How does a small protein grip a surface that is part greasy side chains and part bare backbone? The first calls for nonpolar packing, the second for well-aligned hydrogen bonds. That is the problem posed by this site on a CopG family ribbon-helix-helix protein from Pseudoclavibacter.

Target sequence: MSTPATSREAAHVLLDAVSVTEVSPDAAALAYERLVEVGAFVVQVEQGQGLDSDGDPDAEPPADGGPNQVKVNIELSNLLHANYMTLDWLIEELAHARDTTRDDIIIALREHLDSVAAK

The starting minibinder, 91 residues long: SETIEYKFPKEEEGKDGIVEKSAILRIEKNGKATLTIEKRFPDPENPEEKIDNIIRNVMEVIILMLISGASTKEEVKKEFEKKLGVKVEHN

This is the structural model for those sequences.
């Protein structure tokens, strides 16, 4: 599952990616390859594992999980934990810098997110 | 429930009623997060390469959203259209 060492390495990869002067799809592609190298996410792939009639060559595949259907599970826990660690630290430091509380910072952040996502 | 699910709109149902792709993001209170993607490849020449491309494209968009901080709608929208071959038009 998520481990502290893997989440810490993932956080460093993400921080390296945002440290460039221009965040771009190229930075995301490089970060992806580095996250794969450190094992920051786990991929499980299932192909055609829907239940068929056993050994029945005349059975049609089920619509779900039939042949040519691919199910991909990507575990994102390390990435989310890496972001949580960074966000938690930033919220605390910003509250301290503004001589206010974490709750006030969280309220301000919610209002900002709502204004950006409102559409 | 302690689980939050986000379901992305099905990109298309094939004219045969076959679901071409779907995605579900599941986030649990204990911090477990899983993205499940289902996609049909009616006639793939190299299914392993297609699967790798889907994983890479989805993860690169997710990473871009994580590192951009602002998740600028224009940049994320452009990358979705470029990497996934779909037109995104939302407010």
């Amino acid at each position: 599952m998520s481990t502290p060492a893997t989440s810490r390495e993932a956080a460093h990869v993400l921080l390296d990616a945002v440290s460039v002067t221009e965040v771009s799809p190229d930075a995301a592609a490089l970060a992806y390859e580095r996250l794969v190298e450190v094992g920051a996410f786990v991929v499980q792939v299932e192909q055609g594992q829907g239940l068929d009639s056993d050994g029945d060559p005349d059975a049609e595949p089920p619509a779900d999980g039939g042949p040519n259907q691919v199910k991909v599970n990507i575990e994102l826990s390390n990435l989310l934990h890496a972001n949580y660690m960074t966000l938690d630290w930033l919220i605390e430091e910003l509250a301290h810098a503004r001589d206010t509380t974490r709750d006030d910072i969280i309220i301000a952040l919610r209002e900002h997110l709502d204004s950006v996502a409102a559409k | 429930s302690e689980t939050i699910e986000y379901k992305f709109p099905k990109e298309e149902e094939g004219k045969d009623g076959i679901v071409e792709k779907s995605a579900i993001l599941r986030i649990e209170k204990n911090g477990k997060a899983t993205l499940t993607i289902e996609k049909r490849f009616p006639d793939p020449e190299n299914p392993e390469e297609k699967i790798d491309n889907i994983i890479r494209n989805v993860m690169e968009v997710i990473i871009l959203m994580l590192i951009s901080g602002a998740s600028t709608k224009e940049e994320v929208k452009k990358e979705f259209e470029k990497k996934l071959g779909v037109k995104v038009e939302h407010n």

The binder lays its third strand along a target strand and rests its first helix against target residues including Tyr32, Phe41 and Ile74. All structures and binding effects here come from computer prediction, not laboratory measurement. Each mutant is compared with the parent, the best design so far.

Binder loop residue Pro42 only grazes target Asn68. Is P42L likely to hurt the interaction?

Prediction: No, it should help greatly, and this mutant becomes the parent. Leu42 merely brushes target Val70, but the strand pairing slips by two residues: binder Gly31 now bonds to the backbone of target Leu76, and binder Ala33 moves to target Ile74. Removing proline's rigid ring may let the loop accommodate this new register.

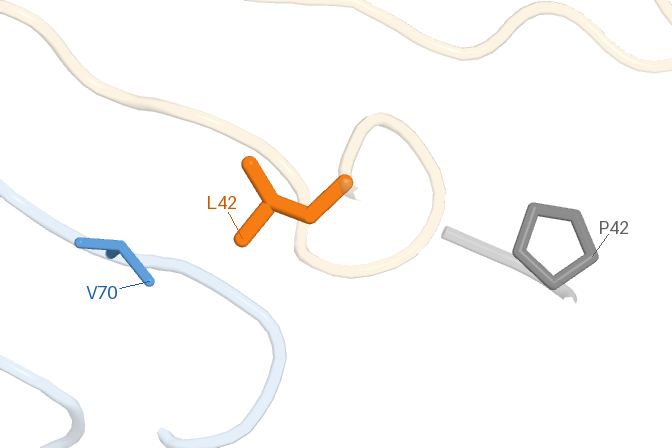
P42L near target Val70, with the old binder laid onto the new pose; the old side chain is gray, the new one orange and the target blue. Here and below, any dashes link polar atoms that lie close in one sampled model; a bond that most other predictions lack is treated as absent in the text.

Ile55, in the binder's first helix, packs against target Val43 and Val72. What affinity change is expected from I55V?

Prediction: None to speak of, so the parent stays. Valine keeps only the Val43 contact, suggesting that the extra carbon is dispensable.

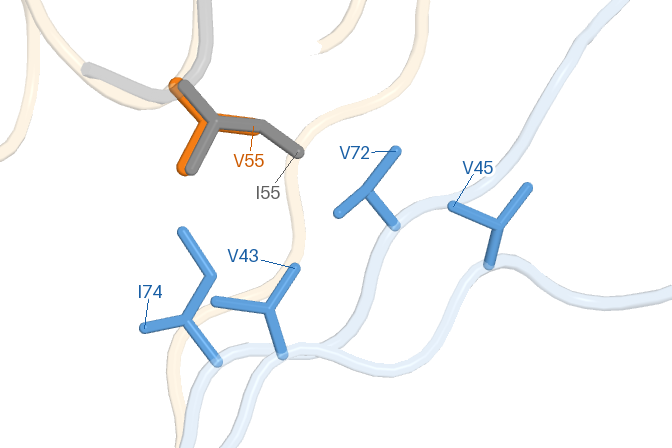
I55V beside target Val43, Val45, Val72 and Ile74.

On the binder strand, Ile37 pairs with the backbone of target Val70, while Glu38 skims target Asn68 and Gln69. What follows from I37P with E38D?

Prediction: Decline, and a steep one. Pro37 touches Val70 without the backbone bond, and Asp38 has no stable contact. Proline lacks an amide hydrogen and suits strands poorly, making it the likelier culprit, though neither substitution is tested alone.

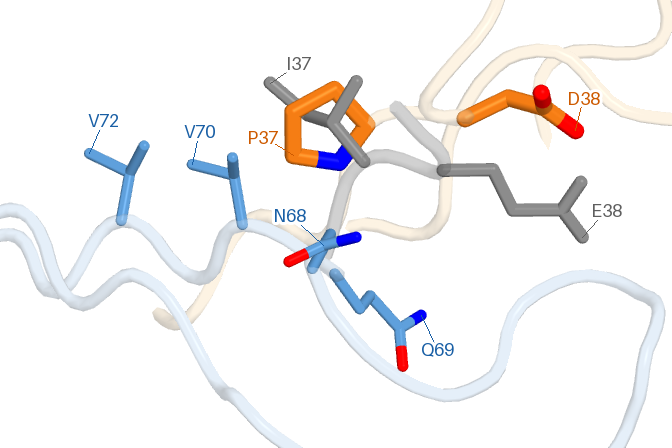
I37P and E38D with target Asn68, Gln69, Val70 and Val72.

Binder helix residue Met59 nestles among target Tyr32, Phe41, Ile74 and Leu76. How would you sum up M59Q?

Prediction: Reduced binding. Glutamine hydrogen-bonds to Tyr32 and still touches both rings, but loses Ile74 and Leu76. One bond probably cannot repay the cost of burying a polar amide.

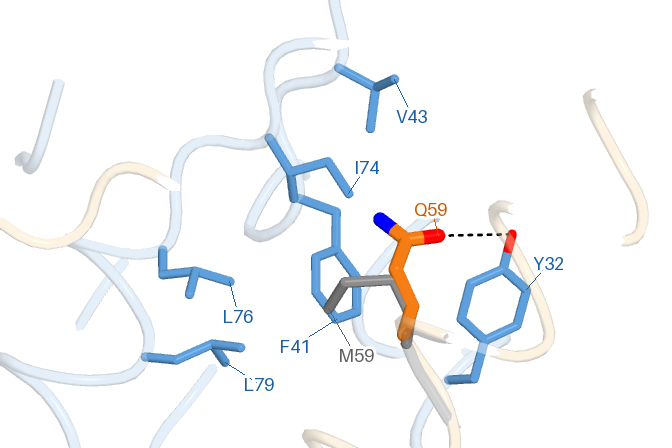
M59Q among target Tyr32, Phe41, Ile74 and Leu76.

In the same helix, Ile51 rests on target Val70 and Ile62 lightly touches target Leu76. Suppose I51A and I62K are introduced: what happens to binding?

Prediction: It probably weakens sharply. No reliable pose emerges, so there are no contacts to read. Lost nonpolar bulk and a charge near leucine could both contribute.

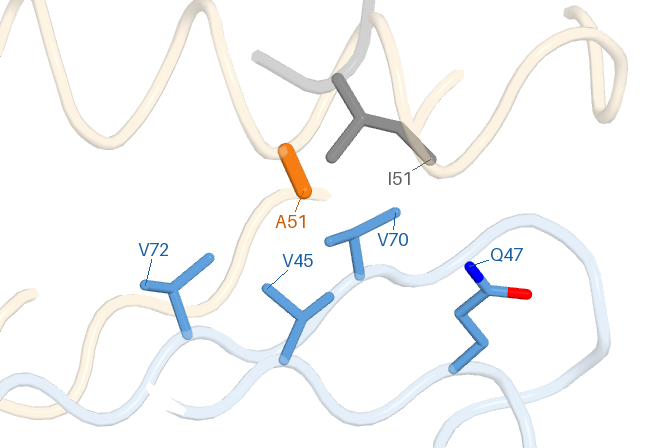
I51A with target Val45, Gln47, Val70 and Val72.

Ser68, in the binder loop after that helix, just reaches target Val23. Would S68G harm the interaction?

Prediction: No, it should help, and S68G is carried forward. Glycine's own contact remains marginal, but binder Ile62 now packs against target Leu76, and the backbone of binder Leu66 hydrogen-bonds to target Asn83. Glycine's wider range of backbone angles may let the helix end settle.

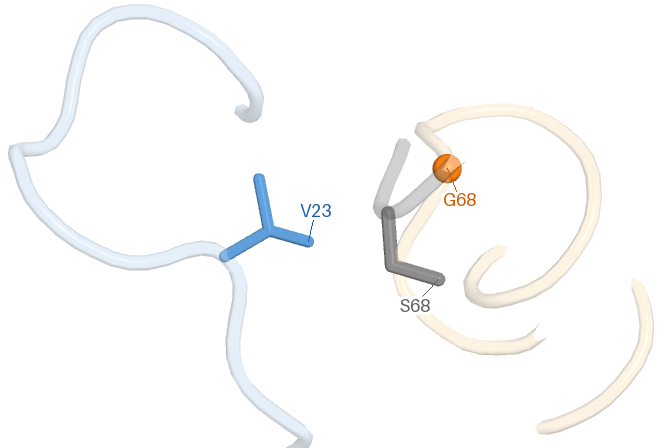
S68G near target Val23.

Next door, binder Gly69 also grazes target Val23. How is affinity expected to change with G69K?

Prediction: Hardly at all, and the parent stands. Lysine lies against target Thr21 and forms a salt bridge with target Glu22. The costs of shedding water and ordering a long side chain may offset those gains.

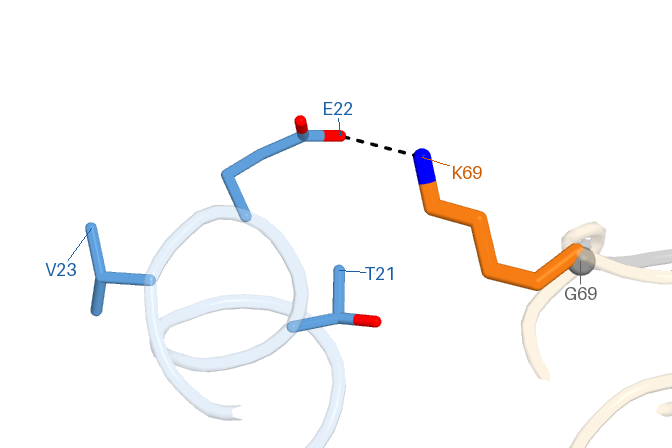
G69K with target Thr21, Glu22 and Val23.

Binder strand residue Leu35 pairs with target Val72. On the binder helix, Arg56 leans on target Tyr32 and forms a salt bridge with target Glu33. What verdict describes the effect of L35W plus R56I?

Prediction: Deterioration, by a wide margin. The complex cannot be placed with confidence. Tryptophan may be too bulky here, and isoleucine favors helices less than arginine does, but their effects cannot be separated.

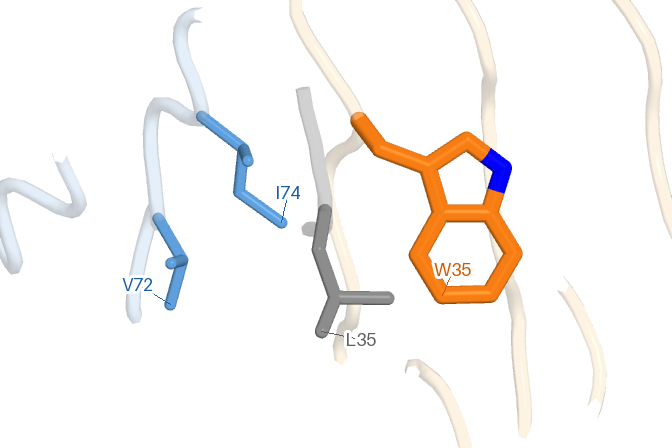
L35W laid onto the parent's pose, beside target Val72 and Ile74.

Binder loop residue Lys39 shares a backbone bond with target Asn68 and packs along Asn68, Gln69 and Val70. Val76, in the binder's second helix, has no lasting target contact. What is the net effect of K39A with V76I?

Prediction: Weaker binding. Ala39 pairs with target Val70 instead, returning the strand to its starting register, while binder Ile76 still makes no steady contact. Lysine's packing may help hold the newer alignment, though this pair cannot prove it.

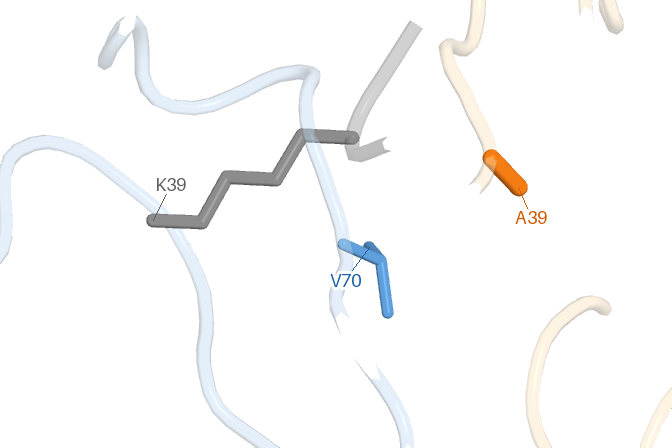
K39A near target Val70, with the old binder laid onto the new pose.

Binder Pro44 sits in a loop away from the target. If P44D is introduced, what becomes of binding?

Prediction: Probably little changes, and the parent is kept. Aspartate makes no steady contact either, and presumably faces water.

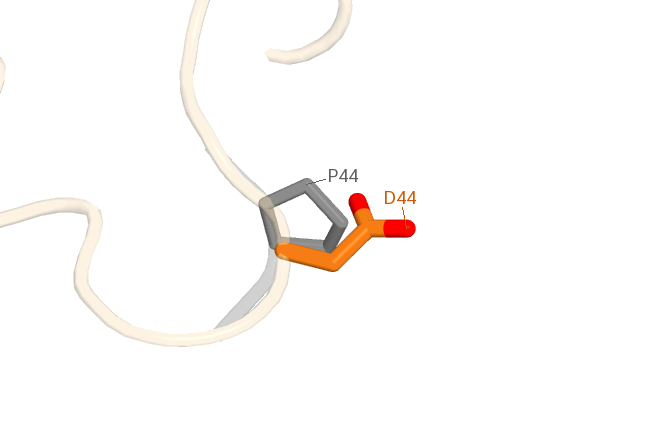
P44D, with no target residue close enough to draw.

Binder Lys39 lies along target residues 68 to 70, and binder Met59 contacts the cluster around target Phe41. Is K39Y with M59E likely to hurt?

Prediction: Yes, badly. Tyr39 pairs with target Val70 as the starting register returns. Glu59 hydrogen-bonds to target Tyr32 but loses target Ile74 and Leu76, as glutamine did. Both the slip and a charge in oily surroundings are plausible costs.

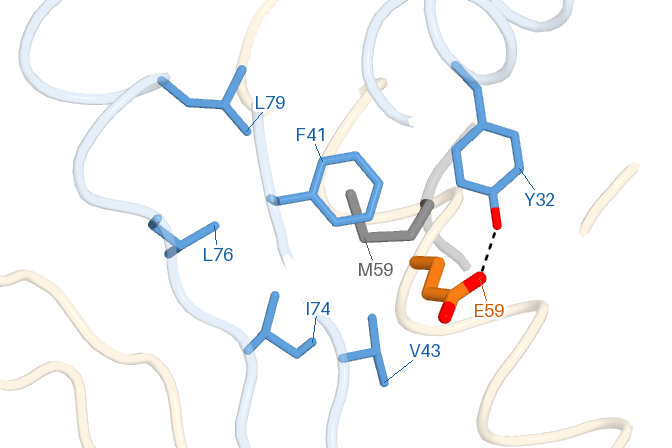
M59E among target Tyr32, Phe41, Ile74 and Leu76.

Binder Met59 touches two aromatic and two aliphatic target side chains. What affinity change should we expect from M59L?

Prediction: Essentially none, so methionine stays. Leucine keeps target Tyr32, Phe41 and Ile74, suggesting that nonpolar character matters more than exact shape. The bond from binder Leu66 to target Asn83 disappears without evident penalty.

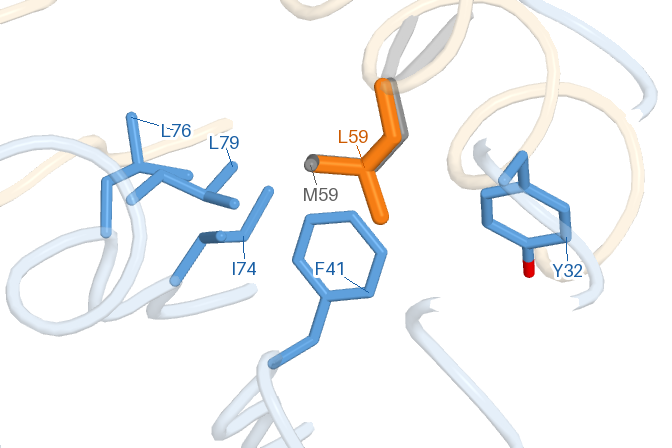
M59L with target Tyr32, Phe41, Ile74, Leu76 and Leu79.

Binder Arg56 meets both target Tyr32 and Glu33. What effect does R56M have on binding?

Prediction: Negligible, leaving the parent in place. Methionine gives up the salt bridge but still lies against Tyr32, so the charge appears optional.

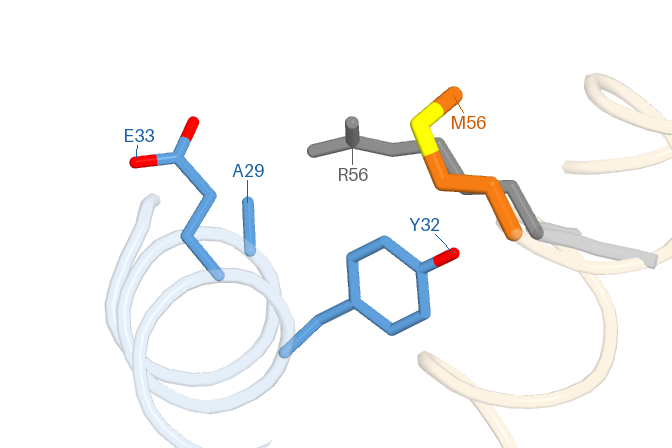
R56M beside target Ala29, Tyr32 and Glu33.

Pro9, in the binder's first strand, makes no stable target contact, and binder Gly69 brushes target Val23. How would you summarize P9I with G69K?

Prediction: Enhanced binding, and both substitutions join the parent. Lys69 again meets target Thr21 and Glu22, while Ile9 stays off the interface. Since G69K alone made little difference, P9I seems to matter, by itself or in combination. The contacts do not explain how.

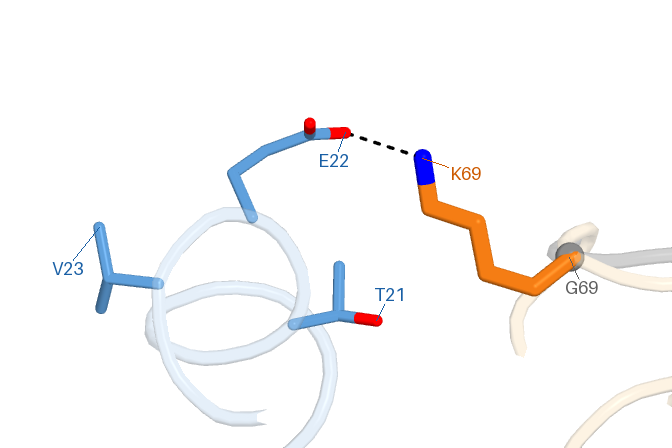
G69K in the double mutant, with target Thr21, Glu22 and Val23.

Binder Lys39 pairs with target Asn68, while Leu66, late in the binder's first helix, touches target Leu79 and bonds to target Asn83. Suppose K39L and L66M go in together: what happens?

Prediction: Binding probably becomes much weaker. Met66 packs against both partners without the hydrogen bond, and Leu39 pairs with target Val70. All three mutants that replace Lys39 revert to the starting register, which implicates the lysine, although each carries a second substitution.

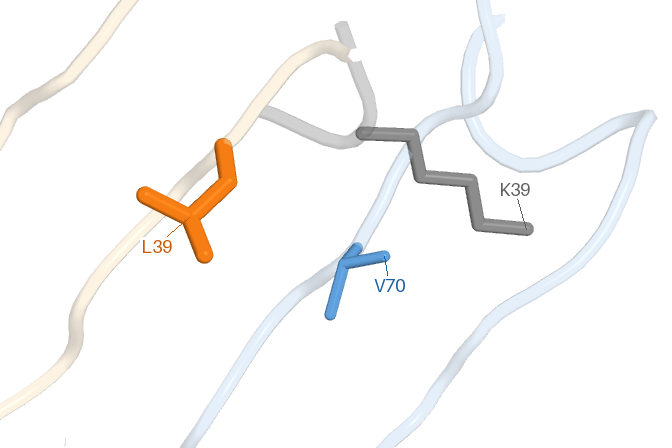
K39L near target Val70, with the old binder laid onto the new pose.

Binder strand residues Ala33 and Ile37 pair with target Ile74 and Val70, respectively. Would A33V with I37L damage the interaction?

Prediction: No, it probably stays about the same, and neither is kept. Both backbone bonds survive. Val33 adds packing against target Ile74 and Leu76, while binder Ile51 loses target Val70, perhaps an even trade.

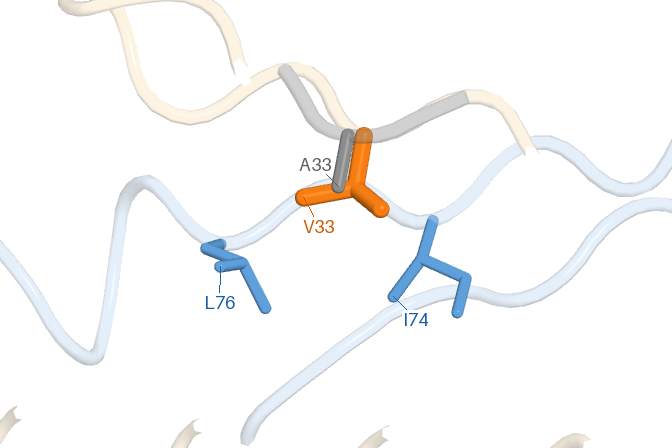
A33V beside target Ile74 and Leu76.

The best design overall carries P9I, P42L, S68G and G69K. It is predicted to bind far better than the start, with a confidently modelled interface.

Final sequence: SETIEYKFIKEEEGKDGIVEKSAILRIEKNGKATLTIEKRFLDPENPEEKIDNIIRNVMEVIILMLIGKASTKEEVKKEFEKKLGVKVEHN

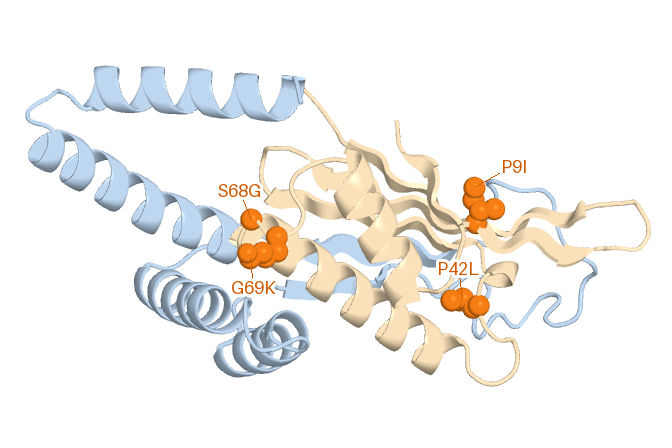
The final complex, with the target pale blue, the binder pale orange and side chains that differ from the start as orange spheres.

The predictions favor a binder whose residues 31, 33, 35, 37 and 39 pair backbone to backbone with target Leu76, Ile74, Val72, Val70 and Asn68. That register goes with leucine at binder position 42 and lysine at 39. Modest aliphatic swaps at 33 and 37 are tolerated together.

Along the binder helix, they favor nonpolar packing: methionine or leucine at 59, isoleucine or valine at 55, and a long side chain at 56 against target Tyr32. Binder Ile63 and Ile67 also cover the target's helices, though neither is varied. Glycine is favored at binder position 68, while lysine at 69 accompanies a gain only alongside isoleucine at 9.

The clearest thing to avoid is a polar side chain at binder position 59. With less certainty, because the substitutions come in pairs, the predictions also discourage replacing Lys39, putting proline or tryptophan in the pairing strand, and trimming Ile51 while placing a charge at 62.